# Side-chain replacements in a minibinder against a Mor domain protein

The starting design was an 86-residue helical minibinder, modelled against a Mor transcription activator domain-containing protein from Acetobacter orleanensis.

Target: MRMQRQNATDKLNPSALIFLREKFGDEVAVRFIERFSGQEFCIHTSSSRTHSRKGEEIIDAFGPDMLDTIFKEYKRVPFIVPVARKFRYEFYAKQGLGSAAIAPLIGVSVRQSYCIGRQYKKRRAAKFQQWKREAER

Starting binder: MRKLLIHLSEKAAKAVNSPEIASAFRELKSKVESQPLSSSDMEELISGLEKTAKKLRRTPGMPNSEEVSDMIADMQEALREALRKQ

Predicted starting complex, target first:
Amino acid sequence: MRMQRQNATDKLNPSALIFLREKFGDEVAVRFIERFSGQEFCIHTSSSRTHSRKGEEIIDAFGPDMLDTIFKEYKRVPFIVPVARKFRYEFYAKQGLGSAAIAPLIGVSVRQSYCIGRQYKKRRAAKFQQWKREAER
Amino acid sequence: MRKLLIHLSEKAAKAVNSPEIASAFRELKSKVESQPLSSSDMEELISGLEKTAKKLRRTPGMPNSEEVSDMIADMQEALREALRKQ
Repeated sequence: MRMQRQNATDKLNPSALIFLREKFGDEVAVRFIERFSGQEFCIHTSSSRTHSRKGEEIIDAFGPDMLDTIFKEYKRVPFIVPVARKFRYEFYAKQGLGSAAIAPLIGVSVRQSYCIGRQYKKRRAAKFQQWKREAER
Repeated sequence: MRKLLIHLSEKAAKAVNSPEIASAFRELKSKVESQPLSSSDMEELISGLEKTAKKLRRTPGMPNSEEVSDMIADMQEALREALRKQ
């Protein structure tokens, strides 16, 4: 069975990635995903009250403001942390890292990293040509 | 390549909600419009774009952050391409 383990978490909760990026910026979003990817949180209380073990982990790693932000947005609805392999690939690639260096950072084989990179490069090349056409009218 | 740099810098400046980052793009646009770019100018612009990209990656609530990051990368690639032709 050669089933590619697509990030079902990404597909099931695409708004969580958008939320993390919007509220905390891309760097913090990547750090959060790398620490907690695939985990599910149900945040029942604000940072000023007694917390679950997972709530304390968030406070310890990222501070109370992050816990409060997640609590306000999700209001005791489960928050599923995305694995977001494509997003993390692109984040590192834009900083100049090649697919071999990116592979361990996002938890994929070198082969999978090159596969992701090939799709990324195709999309970027198409976008670059679009920009050029817009610039020339 | 000048047309691309002018287009993307203007587009990026309009797409962000940070006056500091928008100003960096407007300064780039102005420099490209007003003078020919030497190799040293191009290297300085690549470096300045990288500093802007770092600020972008750290800015919460930035609209269009992915698209603006892509525009920065494409401007840097256009500059690097021009440097290789010299």

Every structure and binding outcome here was computed, not measured.

The binder's L4, L8 and K11 (helix 1) and M71 (helix 4) gathered around the target's W131. Also on helix 4, E66, D70 and D74 formed salt bridges with a basic patch comprising the target's R21, K94, R123 and R124. Binder R57 (helix 3) and G61 (the following loop) made backbone hydrogen bonds to the target's E22–E27 stretch.

## Trial 1: D70Y

Predicted affinity after D70Y turned out lower. The aspartate had formed salt bridges with the target's K94, R123 and R124. Tyrosine packed against K94, Y120 and R124 and hydrogen-bonded to E90, but this apparently could not make up for removing a negative charge from such basic surroundings.

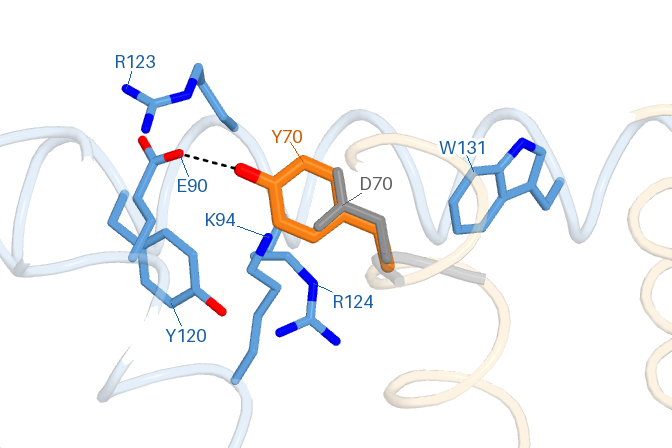
D70Y near target E90, K94, R123 and R124, with the old side chain gray, the new one orange and target residues blue. These views use one predicted model apiece and draw its polar contacts as dashes; a bond that most other predictions lack is treated as absent in the text.

## Trial 2: L4F, H7K and M62L

Together, L4F, H7K and M62L were expected to weaken the complex greatly, and no reliable pose emerged. L4 had rested against the target's F128, W131 and K132, H7 had hydrogen-bonded to E134, and loop residue M62 had no consistent contact. Disruption along helix 1 was plausible, but no replacement could be singled out.

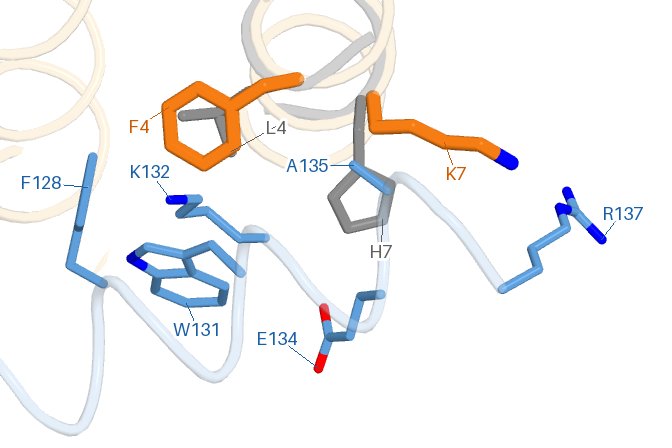
L4F and H7K overlaid on the earlier pose, near target F128, W131 and E134.

## Trial 3: A73V

With A73V, computed affinity increased. Alanine on helix 4 had made no lasting contact, whereas valine reached the target's K94, probably using the nonpolar stem of that lysine as a packing surface. Binder E67 also gained a salt bridge with K127, while D74 lost its hydrogen bond to W131. This variant became the current lead.

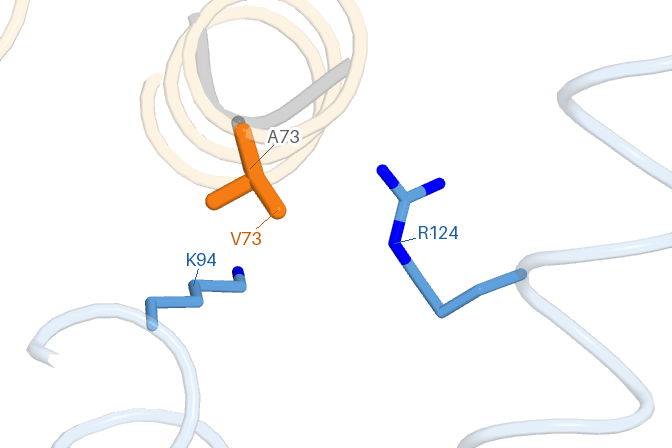
A73V beside target K94 and R124.

## Trial 4: E50D

Following E50D, the binder was predicted to hold about as tightly as the current lead. Neither acid at this helix 3 position touched the target consistently, which probably explained the tolerance. Binder D74 regained its hydrogen bond to W131, but the replacement was not kept.

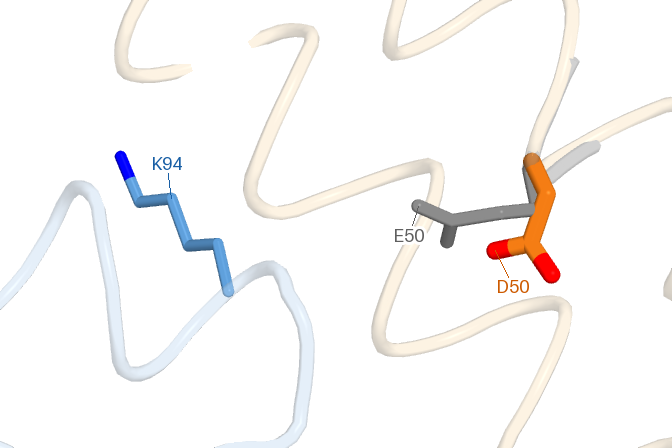
E50D shown with target K94.

## Trial 5: L4A, H7D and R58H

The L4A, H7D and R58H variant was modelled to associate far less readily, with no dependable pose. Alanine shortened the side chain facing the target's F128 and W131, aspartate put an acid near E134, and histidine replaced the arginine paired with E27. Any of these could have contributed.

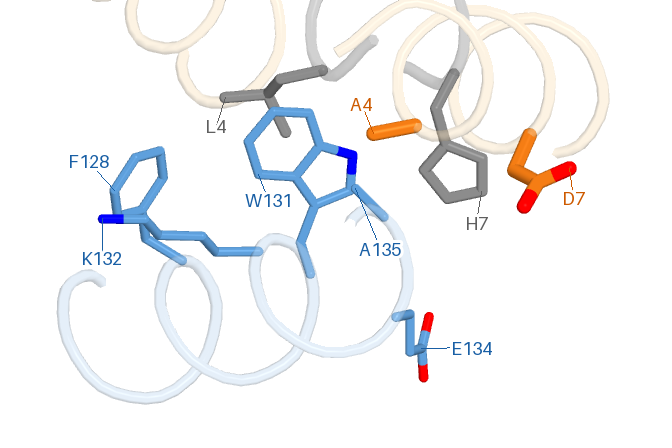
L4A and H7D with target F128, W131 and E134.

## Trial 6: L4T, R58E and E66D

With L4T, R58E and E66D included, predicted binding tracked the current lead closely. T4 only grazed the target, and E58 lost the salt bridge to E27, although binder R57 picked one up there. D66 kept the pairing with the target's R21 and added one with K94. Gains and losses may have cancelled, and the lead stayed unchanged.

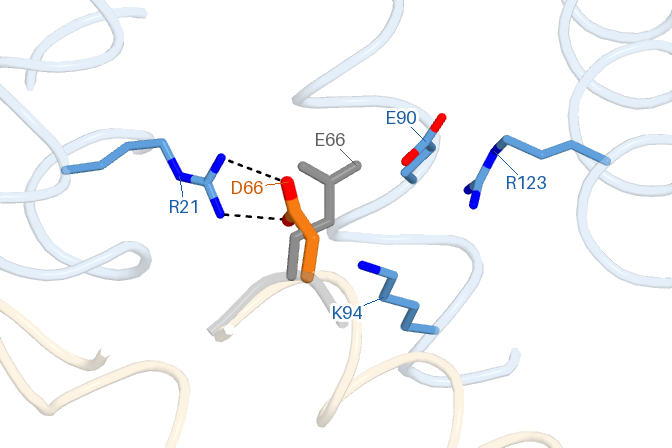
E66D among target R21, E90, K94 and R123.

## Trial 7: L8F, K11R and D70E

Predicted affinity after L8F, K11R and D70E came out far lower, and the model found no convincing pose. L8 had packed against the target's W131, K11 had only brushed W131 and E134, and D70 had sat within the basic patch. All the new side chains were larger, so crowding was one possible cause.

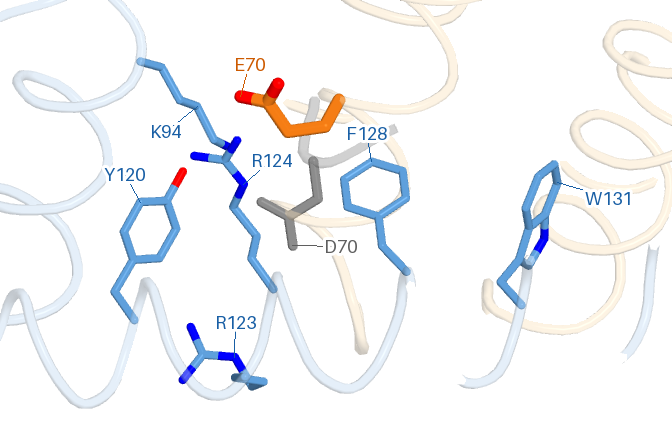
D70E with target K94, R123, R124 and W131.

## Trial 8: L4Y

L4Y was expected to weaken the complex sharply. Tyrosine kept none of leucine's steady packing against the target's F128, W131 and K132. The pose shifted, separating binder R58 from its salt bridge with E27 and D74 from F128. The large, polar-tipped ring apparently did not fit where leucine had.

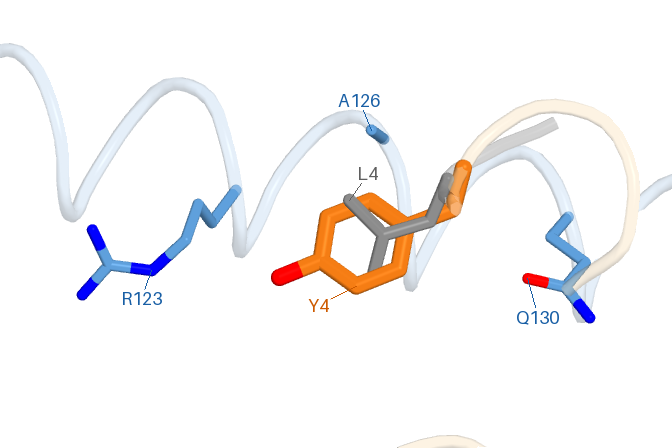
L4Y with the old binder overlaid on the new pose, near target R123, A126 and Q130.

## Trial 9: H7T, S65Y and D70Q

For H7T, S65Y and D70Q, computed affinity dropped steeply, and no pose could be trusted. H7 had hydrogen-bonded to the target's E134, and S65 on helix 4 to R21. Glutamine removed the charge at position 70, a liability suggested by trial 1, though its share here was unknown.

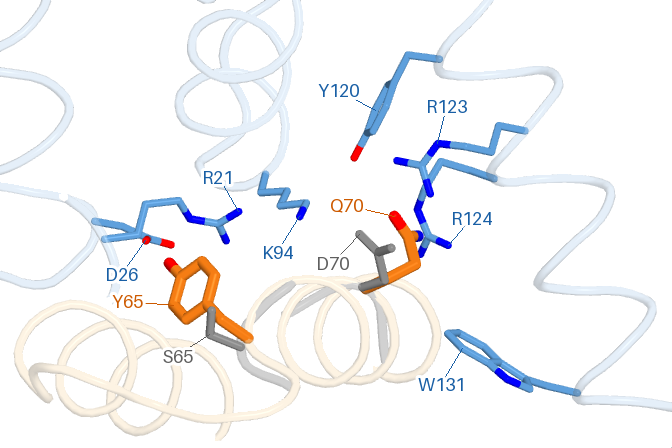
D70Q and S65Y overlaid on the earlier pose, near target R21, K94 and R124.

## Trial 10: S69T

After S69T, the binder was predicted to bind about as tightly as before. Both residues packed against the target's K94 from helix 4, so the extra methyl group seemed to add little. Serine stayed.

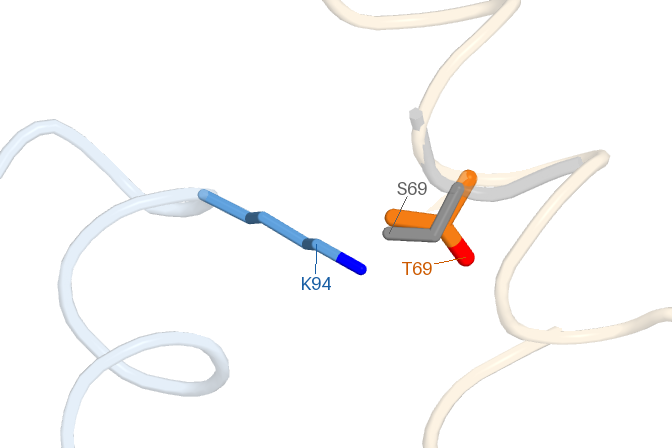
S69T beside target K94.

## Trial 11: K11R, E66D and A78L

The K11R, E66D and A78L variant was modelled to associate more readily. R11 turned a glancing contact into a salt bridge with the target's E134. D66 paired with both R21 and K94, despite lying near the acidic D26. On helix 4, L78 reached the aromatic F128, which alanine had not steadily touched. The credit could not be divided, and all three entered the current lead.

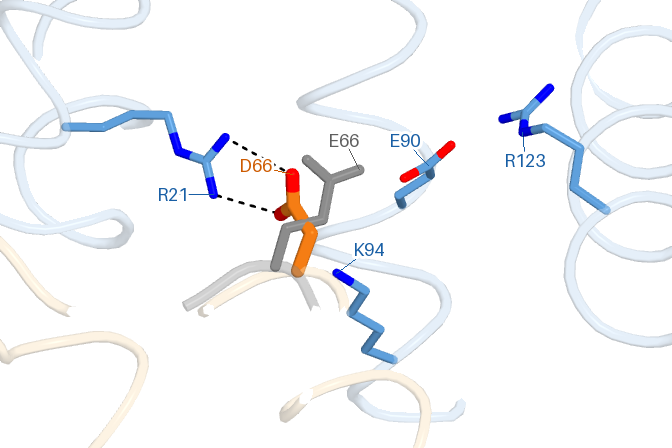
E66D surrounded by target R21, E90, K94 and R123.

## Trial 12: R11E, R58H and L78A

Carrying R11E, R58H and L78A, the binder was predicted to fall far behind the current lead, with no credible pose. Glutamate put a like charge by the target's E134, histidine replaced the partner of E27, and alanine removed the side chain that reached F128. Their separate costs remained unclear.

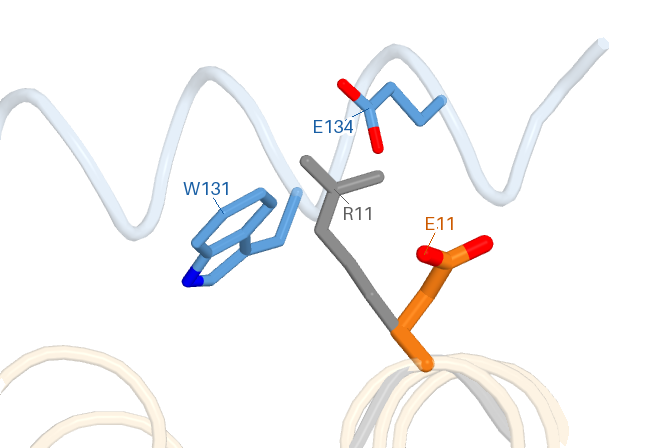
R11E overlaid on the earlier pose, near target W131 and E134.

## Trial 13: M71V, V73D and D74Q

Computed affinity following M71V, V73D and D74Q was much lower, and the pose was unresolved. Binder M71 had packed against W131, V73 against K94 and R124, and D74 had formed a salt bridge with R124. Moving the acid from position 74 to 73 while shortening 71 may have disturbed both packing and charge pairing.

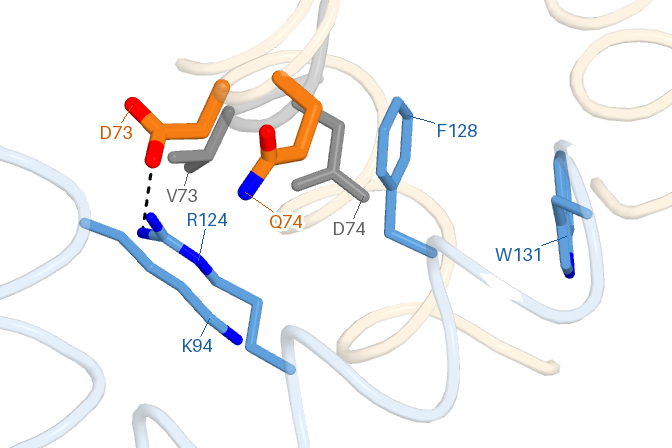
D74Q and V73D with target K94, R124, F128 and W131.

## Trial 14: R11Y, D66K and S69K

R11Y, D66K and S69K were expected to weaken the complex severely, leaving no reliable pose. Tyrosine could not form arginine's salt bridge with the target's E134, and the new lysines occupied positions facing R21 and K94. Charge repulsion was a reasonable suspect, though it was not isolated.

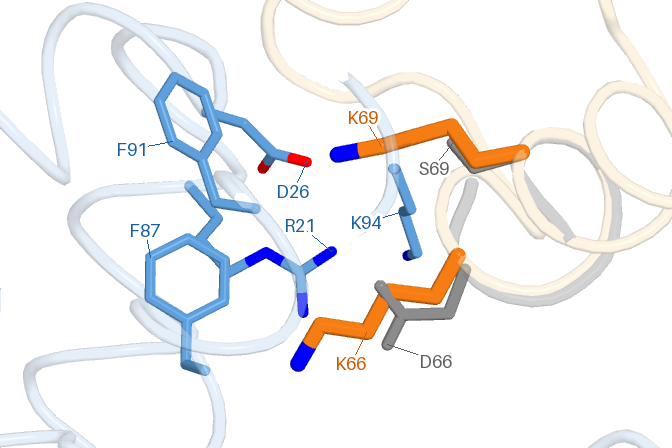
D66K and S69K overlaid on the earlier pose, near target R21 and K94.

## Trial 15: S65P

With S65P, predicted affinity rose. Serine's hydrogen bond to the target's R21 gave way to light contact with R21 and D26. Binder D66 traded its K94 salt bridge for a backbone hydrogen bond and came near the acidic E90, while S69 gained a hydrogen bond to K94. These contacts did not clearly explain the gain, but proline may have steadied the start of helix 4. This became the current lead.

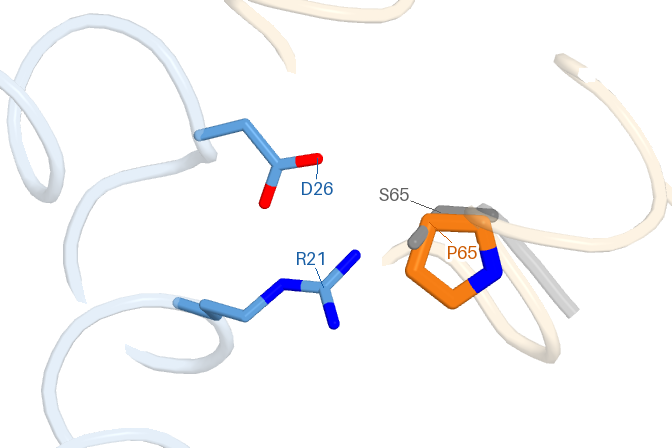
S65P beside target R21 and D26.

## Trial 16: K3H, H7L and L8V

Following K3H, H7L and L8V, the binder was predicted to hold far less tightly. Position 3 remained peripheral, and V8 still touched the target's W131. L7 packed against W131, E134 and A135 but could not supply histidine's hydrogen bond to E134. Binder D70 also lost its R124 salt bridge and E67 its W131 packing, suggesting that the helix 1 changes had unsettled helix 4.

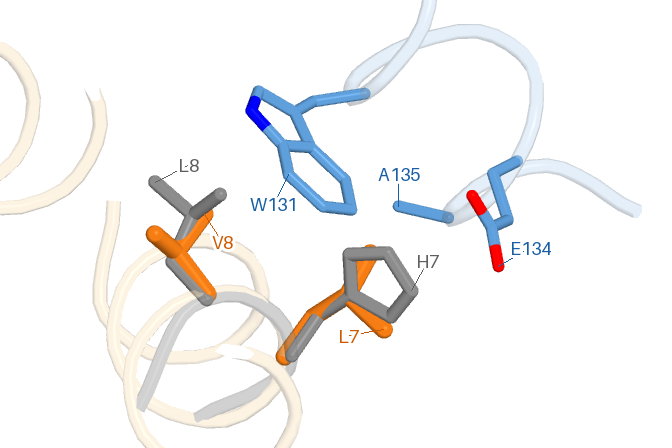
H7L and L8V with target W131, E134 and A135.

## Trial 17: D66G

The D66G variant was modelled to associate much less readily. Glycine kept the backbone hydrogen bond to the target's K94 but lost the R21 salt bridge, and binder D74 lost its hydrogen bond to W131. Relief from the nearby target acids D26 and E90 apparently did not compensate. Glycine's flexibility may also have loosened the helix.

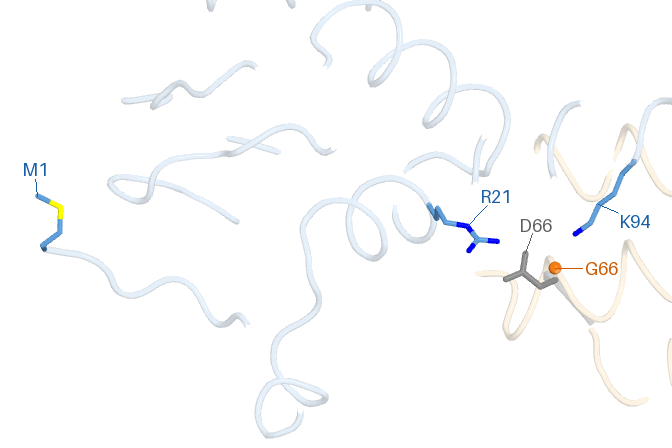
D66G with target M1, R21 and K94.

## Trial 18: P65N, E67D and V73I

With P65N, E67D and V73I included, the binder was expected to underperform the current lead. N65 made no steady contact, while D67 and I73 kept their predecessors' partners. Binder L4 lost its W131 packing, and D66 and S69 lost their hydrogen bonds to K94, although D66 regained a salt bridge there. Losing the proline may have mattered, but this trial could not show that.

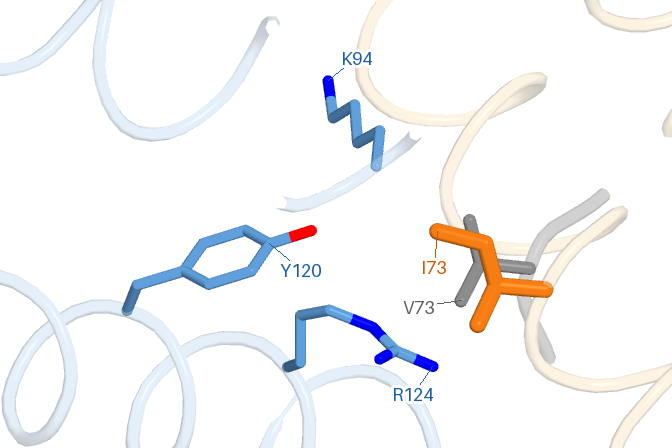
V73I beside target K94, Y120 and R124.

## The resulting design

The best design came from trial 15 and carried K11R, S65P, E66D, A73V and A78L. Its predicted binding was far better than the starting design's, and its interface was modelled with confidence.

Final binder: MRKLLIHLSERAAKAVNSPEIASAFRELKSKVESQPLSSSDMEELISGLEKTAKKLRRTPGMPNPDEVSDMIVDMQELLREALRKQ

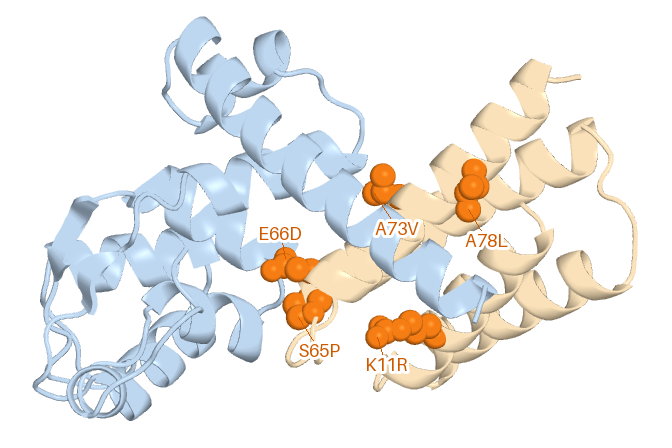
The whole complex, with the target pale blue, the binder pale orange and side chains that differ from the start as orange spheres.

## What this target wants from a binder

The predictions favored nonpolar side chains around the target's F128 and W131, supplied by binder L4, L8, M71 and L78. Tyrosine at position 4 was strongly disfavored, while threonine was tolerated in one combination. Binder H7 and R11 offered polar partners to the target's E134, though neither was tested alone.

Facing the target's basic residues, the predictions favored acids at binder positions 66 and 70, supported by E67 and D74. Valine at 73 added useful packing against K94, and proline suited position 65. Binder R57 and G61 held the other edge through backbone hydrogen bonds, while R58's salt bridge seemed dispensable in at least one setting.

The clearest things to avoid, by these predictions, were tyrosine at 4 or 70 and glycine at 66. More tentatively, the combined replacements argued against acids facing the target's E134 and lysines facing its R21 and K94.